Substitutions in a nanobody designed against the molybdopterin synthase sulfur carrier subunit

The target is a bacterial molybdopterin synthase sulfur carrier subunit.

Target sequence: MNAIVIIPSPLRNLTNGERKVNIDFEGTSSSVKNIIIILDKLYPGTLSKVLDEDNQLHKYVNIFLDGEDIRYLDGVNTKVSDNDELSIVPAVAGGSTGCSLANR

Starting nanobody, numbered sequentially rather than by an antibody scheme: EVKLVESGGGLVQPGGSLRLSCAASGFTFSSAAMGWYRQTPGKQRDLVADISVDGETYTGDSVKGRFTISRDNTKNTVYLQMNSLKPEDTAVYYCARPRRENKRRDYYWGQGTQVTVSS

This is the structural model for those sequences.
Amino acid sequence: MNAIVIIPSPLRNLTNGERKVNIDFEGTSSSVKNIIIILDKLYPGTLSKVLDEDNQLHKYVNIFLDGEDIRYLDGVNTKVSDNDELSIVPAVAGGSTGCSLANR
Amino acid sequence: EVKLVESGGGLVQPGGSLRLSCAASGFTFSSAAMGWYRQTPGKQRDLVADISVDGETYTGDSVKGRFTISRDNTKNTVYLQMNSLKPEDTAVYYCARPRRENKRRDYYWGQGTQVTVSS
């Protein structure tokens, strides 16, 4: 199974300039947390930039799964299926980005 | 099994207040977003407010400034404080937990609680 992770500009030095990273995972589905763990195995240092010490999403980082904000789903436990697209996006101070119209 | 049980609805005069509660069980409450929806006969359920896993909130334009969603993770409960109620707020209010299944958005729903704003 495969998901695509879209890397924001501030993190691309950790992914050798790659904007898109393909993540292979076992089984029929995975979680956002597991996808980020696999990303860190490929590109060390990415996990600590995306997740905090409790494996929760950093306050200034948003993740969209096919355009849906995971904070309005199951957070880092949100189910990831084959061919899903994860977008890692810097959050603006004081809230979510305006990209969450599909969540409402 | 996911279970959502709403309470706190009733009859209230215009300008009044109600507090709705939704007791949740059958899942890790603190790891899930929650929401309140409302429905009038013949219409779709409309989002009233939702609250993220981190406590960030969105409130619909028609109720902004009057309604406040909150959560208490120690009691597995989500609340809707409704102030300055108007007759157009009359509806069945549903507690909801979003789910994602096979790339589709769906919801777990409670049974609903009636709110009637009438003099």

All structures and effects on binding here are computed rather than measured, and reflect how a structure prediction model judges the interface.

With V53D, in CDR2, computed binding goes down sharply. The binder's Val53 rests against target Arg71, and their backbones share a hydrogen bond. The aspartate mutant cannot be placed reliably on the target, so its contacts are unknown. This spot probably suits a nonpolar side chain, even with an arginine next door.

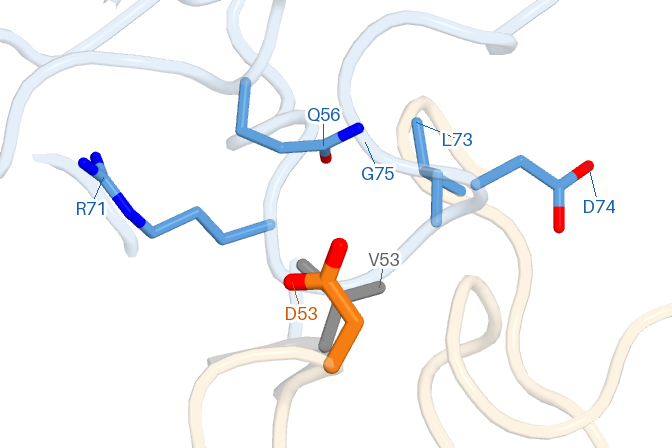
V53D overlaid on the parent's pose, with the old side chain gray, the new one orange, and target residues including Arg71, Asp74 and Gly75 blue. In every panel, a dashed line is a polar contact in that particular model; the text counts only contacts that most of the models share.

The double mutant A33V+T57P ranks far lower than the parent sequence. Ala33 in CDR1 nestles against target Tyr72 and Leu73, with a backbone hydrogen bond to the latter, while Thr57 in CDR2 only grazes Tyr72. No trustworthy complex emerges for the mutant. Valine could crowd the backbone pairing or proline could distort CDR2, but their effects cannot be separated.

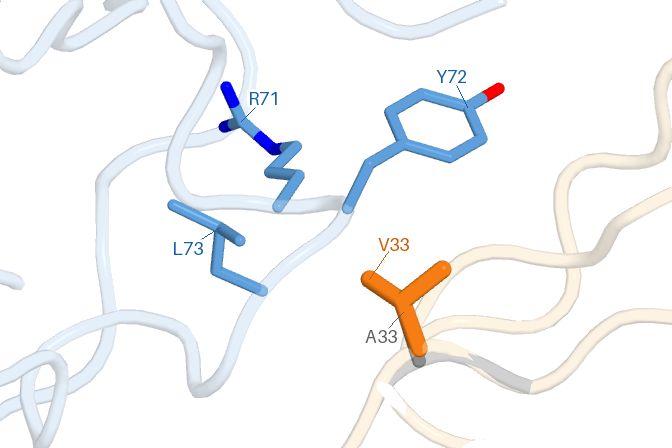
A33V overlaid on the parent's pose, beside target Arg71, Tyr72 and Leu73.

R97Y leaves predicted binding essentially unchanged and is not kept. Arg97 in CDR3 forms a salt bridge with target Asp74, and tyrosine lies against the same aspartate and hydrogen bonds to it. Some contacts with target Leu73 and Asp66 drop out elsewhere. A neutral hydrogen bond donor seems an adequate stand-in for the charge.

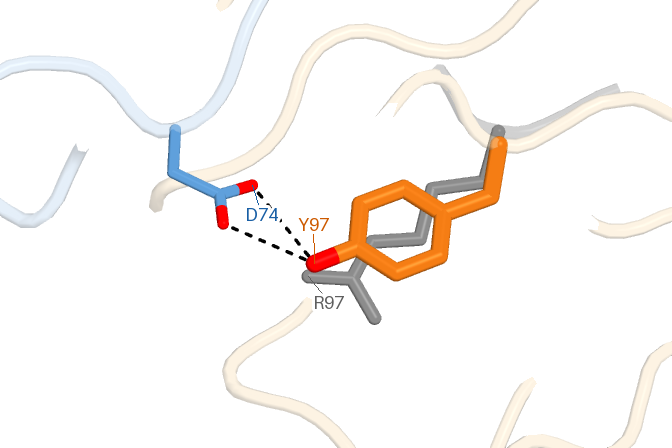
R97Y next to target Asp74.

Predicted affinity increases with S52A, which becomes the parent sequence. Serine and alanine at this CDR2 position both sit against target Arg71 and Tyr72, and a methyl group plausibly suits that snug spot better than a hydroxyl that must shed water. Elsewhere, binder Glu56 gains a salt bridge to target Arg71, and binder Arg105 a hydrogen bond to the backbone of target Tyr72.

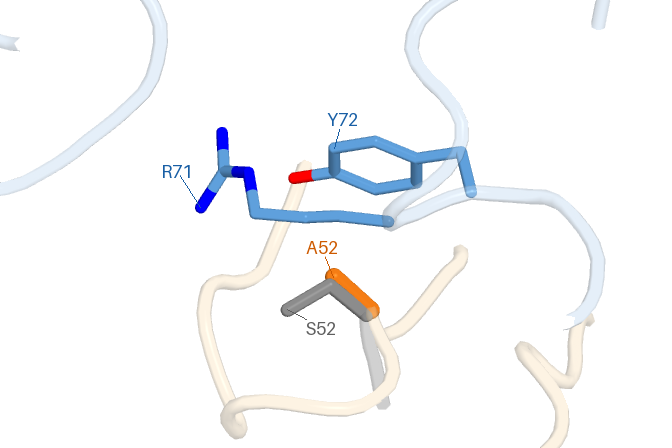
S52A with target Arg71 and Tyr72.

S31D+Y58N ranks far higher, and both substitutions are carried forward. In CDR1, Ser31 only skims the target, whereas Asp31 hydrogen bonds to target Asn77. In CDR2, Tyr58 leans on target Leu101 and Arg104, while Asn58 keeps the leucine contact and adds a hydrogen bond to target Tyr72. Framework Tyr37 now meets target Arg104, although salt bridges from binder Arg100 to target Glu68 and binder Glu101 to target Lys79 disappear. The new hydrogen bonds may explain the gain, but neither substitution can be credited alone.

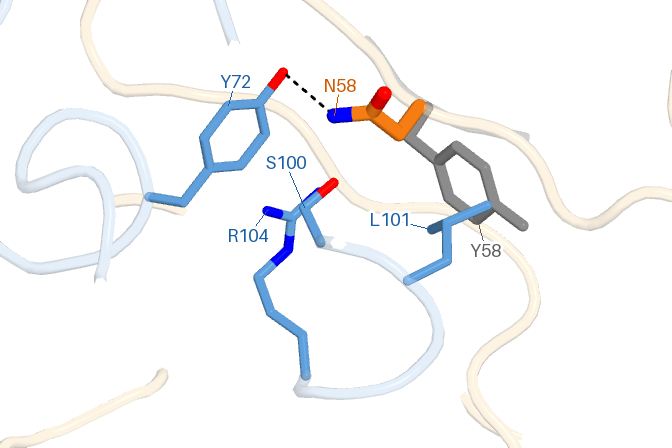
Y58N among target Tyr72, Ser100, Leu101 and Arg104.

Predicted binding is greatly reduced by I51F. Neither side chain at this CDR2 position does more than brush target Tyr72, so the effect is probably indirect. This residue usually faces the nanobody core, where a phenyl ring could displace the neighboring loops. Consistent with that, binder Ala33 loses both its packing and its backbone hydrogen bond with target Leu73, though other contacts form elsewhere.

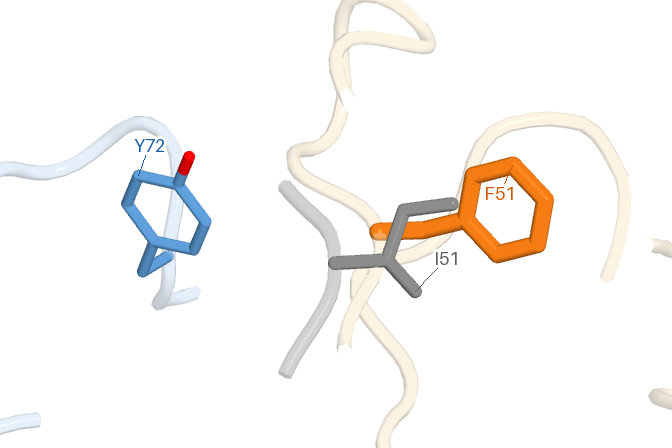
I51F near target Tyr72.

For D50G+R105T, computed binding goes down. Asp50 in CDR2 contacts target Tyr72 and forms a salt bridge with target Arg104, whereas glycine hardly reaches the target. Arg105 in CDR3 pairs with target Glu68 and hydrogen bonds to the Tyr72 backbone, while threonine offers just a hydrogen bond to Glu68. Framework Tyr37 and Leu47 also lose touch with target Arg104. Either substitution, or both, could be responsible.

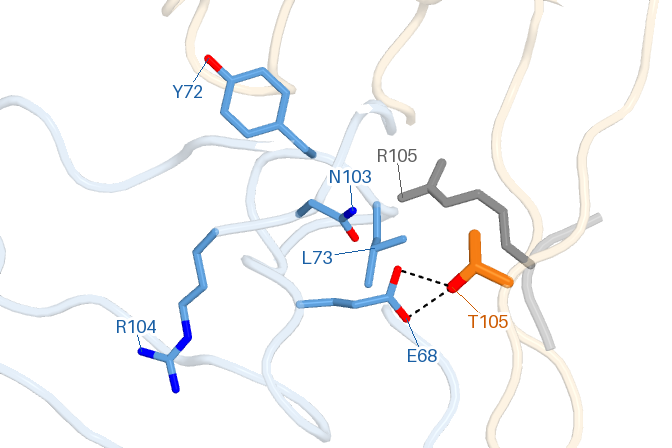
R105T with target Glu68, Tyr72, Leu73 and Arg104.

A52L ranks far below the parent sequence. Like alanine, leucine contacts target Arg71 and Tyr72, but binder Ala33 no longer rests on target Leu73, and framework Tyr37 and Leu47 come away from target Arg104. The likely reading is that the larger side chain acts as a wedge, keeping its own contacts at the expense of others.

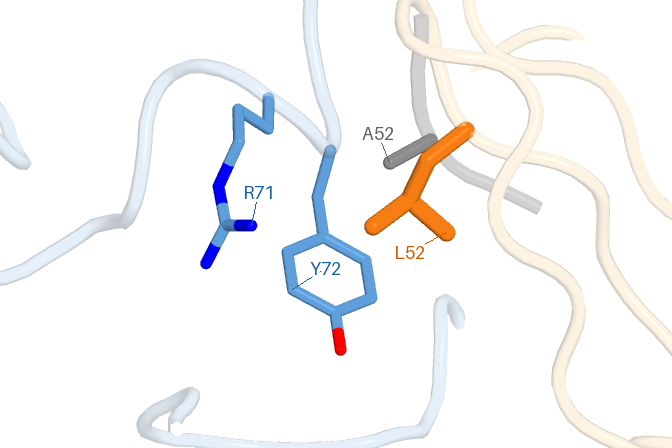
A52L beside target Arg71 and Tyr72.

Predicted affinity decreases with E56F. Glu56 in CDR2 makes a salt bridge to target Arg71 and hydrogen bonds with target Tyr72. Phenylalanine makes only glancing contact with target Tyr72, Gly94 and Ser96. A large hydrophobic ring seems poorly suited to this polar spot, where it finds little to bury itself against.

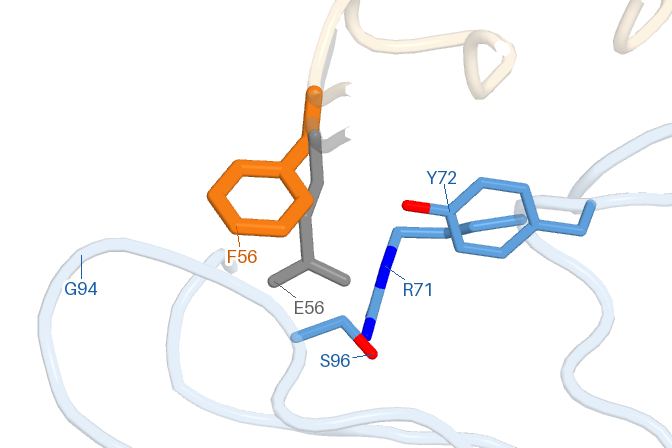
E56F with target Arg71, Tyr72, Gly94 and Ser96.

D50Y sends computed binding down steeply. The new tyrosine still touches target Tyr72, but the aspartate's salt bridge to target Arg104 is gone, as are that arginine's contacts with framework Tyr37 and Leu47. Binder Asp50 probably holds the arginine against the framework, and a bulky neutral ring may both remove the attraction and get in the way.

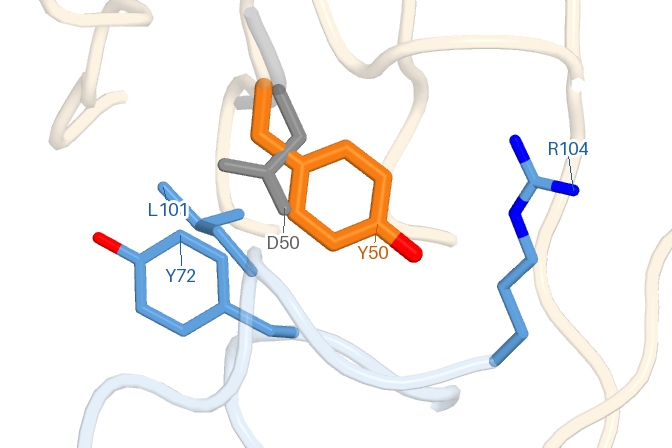
D50Y among target Tyr72, Leu101 and Arg104.

With A52W, predicted binding is strongly reduced. Tryptophan reaches target Asp69 as well as alanine's partners Arg71 and Tyr72, but the nanobody moves on the target. As with leucine, binder Ala33 loses its packing against target Leu73, and the framework lets go of target Arg104. Position 52 appears to have room only for something small.

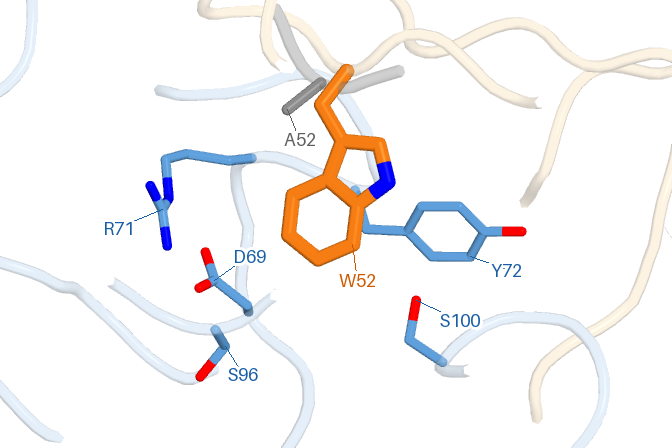
A52W with target residues including Asp69, Arg71 and Tyr72.

R99L ranks higher and joins the parent sequence. Arg99 in CDR3 has no consistent partner, and leucine only brushes target Leu73 and Asp74, so direct contacts explain little. Its neighbors do gain: binder Arg100 meets target Thr78, binder Glu101 recovers its salt bridge to target Lys79, and binder Arg105 settles against target Leu73. Leucine may favor a loop shape that presents these residues better.

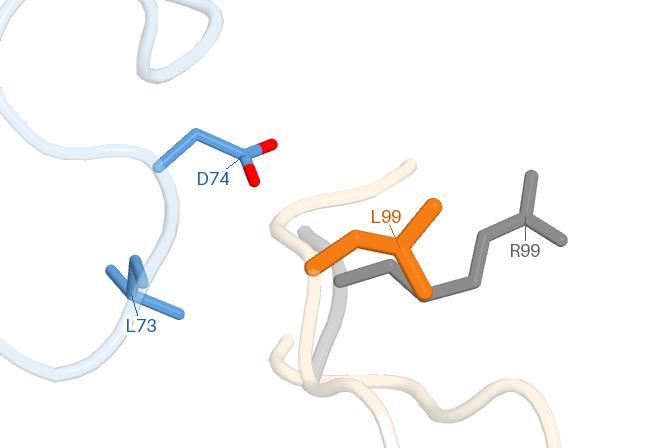
R99L near target Leu73 and Asp74.

L99I+R100Y ranks about level with the parent sequence and is not carried forward. Isoleucine stays as peripheral as leucine. Binder Arg100 lies against target Leu65 and Thr78 and forms salt bridges with target Asp66, Glu68 and Asp84. Tyrosine instead spreads across target Leu65, Asp66, Glu68 and Leu73, hydrogen bonding to Asp66. Packing may compensate for the lost charge, although the isoleucine's share is unknown.

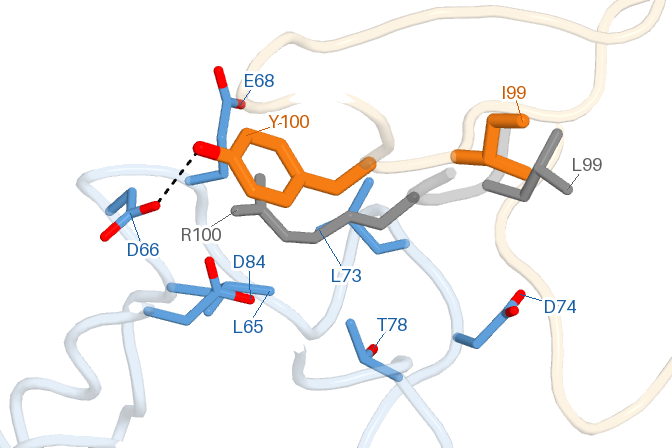
L99I+R100Y with target residues including Leu65, Asp66, Glu68, Leu73 and Asp84.

Computed binding goes down with D54E. Both acids at this CDR2 position form a salt bridge with target Arg71. Glutamate also lies along the arginine, while binder Val53 gives up its packing against target Arg71 and Gly75 and touches Asp74 instead. The extra methylene seems to preserve the charge pair while disturbing the fit next door.

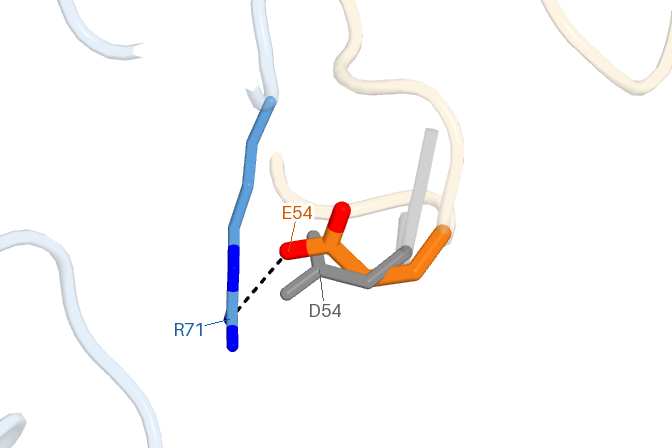
D54E beside target Arg71.

Predicted binding is about unchanged with E56Q, so the parent sequence keeps its glutamate. Glutamine trades the salt bridge to target Arg71 and the hydrogen bonds to target Tyr72 for a hydrogen bond to the backbone of target Ser96. It also removes a negative charge close to target Asp69. These effects may cancel, and comparison with phenylalanine suggests that polarity matters more here than charge.

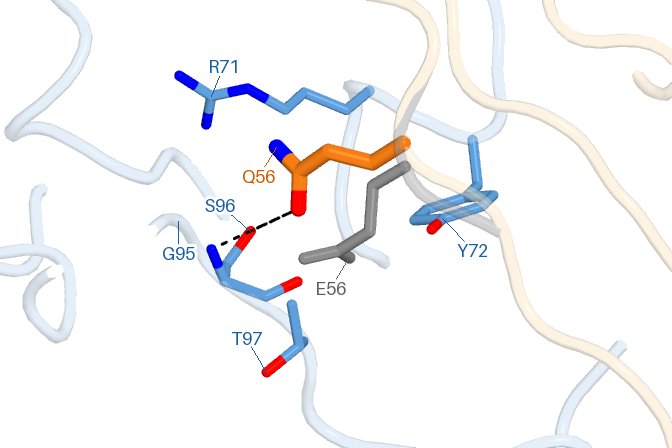
E56Q with target residues including Arg71, Tyr72 and Ser96.

Y107D brings a large decrease in predicted affinity. Tyr107 in CDR3 has only marginal contact with target Arg104, yet the mutant has no dependable docked arrangement. The contacts do not explain this. The ring might support the shape of CDR3 in a way that a small charged residue cannot.

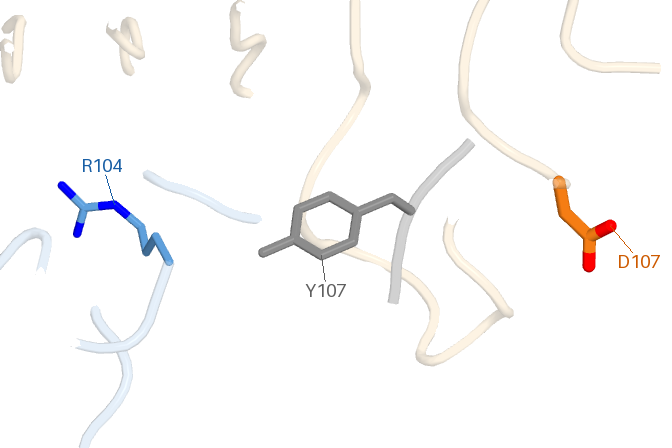
Y107D overlaid on the parent's pose, near target Arg104.

The V53A mutant ranks far lower. Valine fits against target Arg71 and Gly75 and pairs with the Arg71 backbone, whereas alanine retains only a faint contact with Arg71. Binder Lys103 also loses its salt bridge to target Asp66. Together with the aspartate mutant, this suggests that valine's nonpolar bulk helps seat the loop for its backbone hydrogen bond.

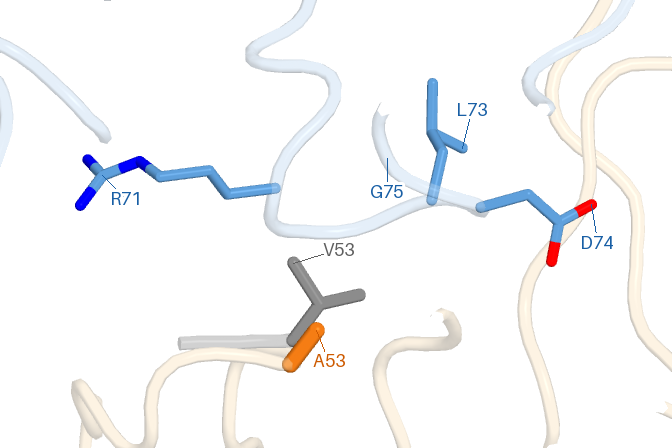
V53A with target Arg71, Leu73, Asp74 and Gly75.

N58V reduces predicted binding. Valine preserves the asparagine's contacts with target Tyr72 and Leu101, but its side chain cannot hydrogen bond to the tyrosine, and binder Glu56 loses a hydrogen bond to that residue too. Position 58 therefore seems to contribute through polar bonding as well as shape.

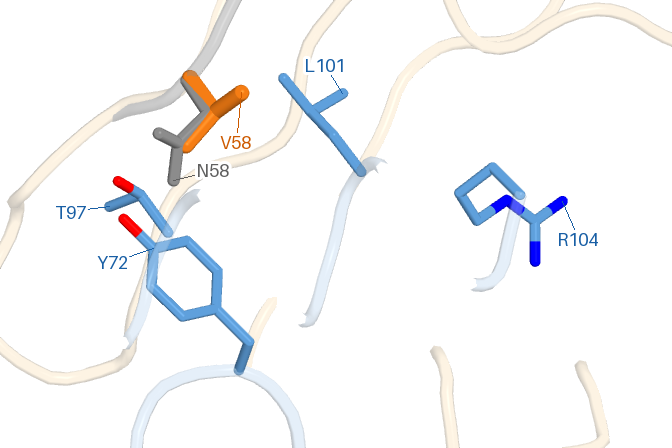
N58V among target Tyr72, Thr97, Leu101 and Arg104.

The best design in the series is S31D+S52A+Y58N+R99L, which ranks far higher than the starting nanobody and has a confidently predicted interface.

Final sequence: EVKLVESGGGLVQPGGSLRLSCAASGFTFSDAAMGWYRQTPGKQRDLVADIAVDGETNTGDSVKGRFTISRDNTKNTVYLQMNSLKPEDTAVYYCARPLRENKRRDYYWGQGTQVTVSS

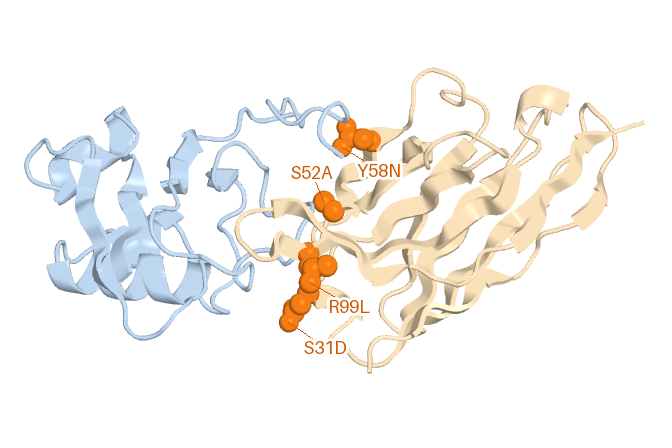
The whole final complex, with the target pale blue, the binder pale orange and the side chains that differ from the start as orange spheres.

The predictions favor a binder that fits closely around the target loop containing Arg71, Tyr72 and Leu73. On the binder, that means Ala33 and Val53 for backbone hydrogen bonds, a small alanine at 52, and the shorter acid, aspartate, at 54. They also favor a polar residue at 56 and asparagine at 58, accompanied here by Asp31 reaching target Asn77. Binder Asp50, with framework Tyr37 and Leu47, holds target Arg104.

In CDR3, the modelled Arg97, Arg100, Lys103 and Arg105 meet the target's acidic Asp66, Glu68, Asp74 and Asp84. Not every charge appears necessary, since tyrosine is tolerated at binder position 97 and, alongside L99I, at 100, and leucine is preferred to arginine at 99.

The binder changes that the predictions argue against are bulk at 52, an aromatic ring at 50, 51 or 56, a smaller or acidic residue at 53, and aspartate in place of Tyr107, along with the pairs A33V+T57P and D50G+R105T. Binder Ile51 and Tyr107 hardly meet the target, yet the substitutions tried there cost a great deal of predicted affinity, so sparse contact does not make a position free to change.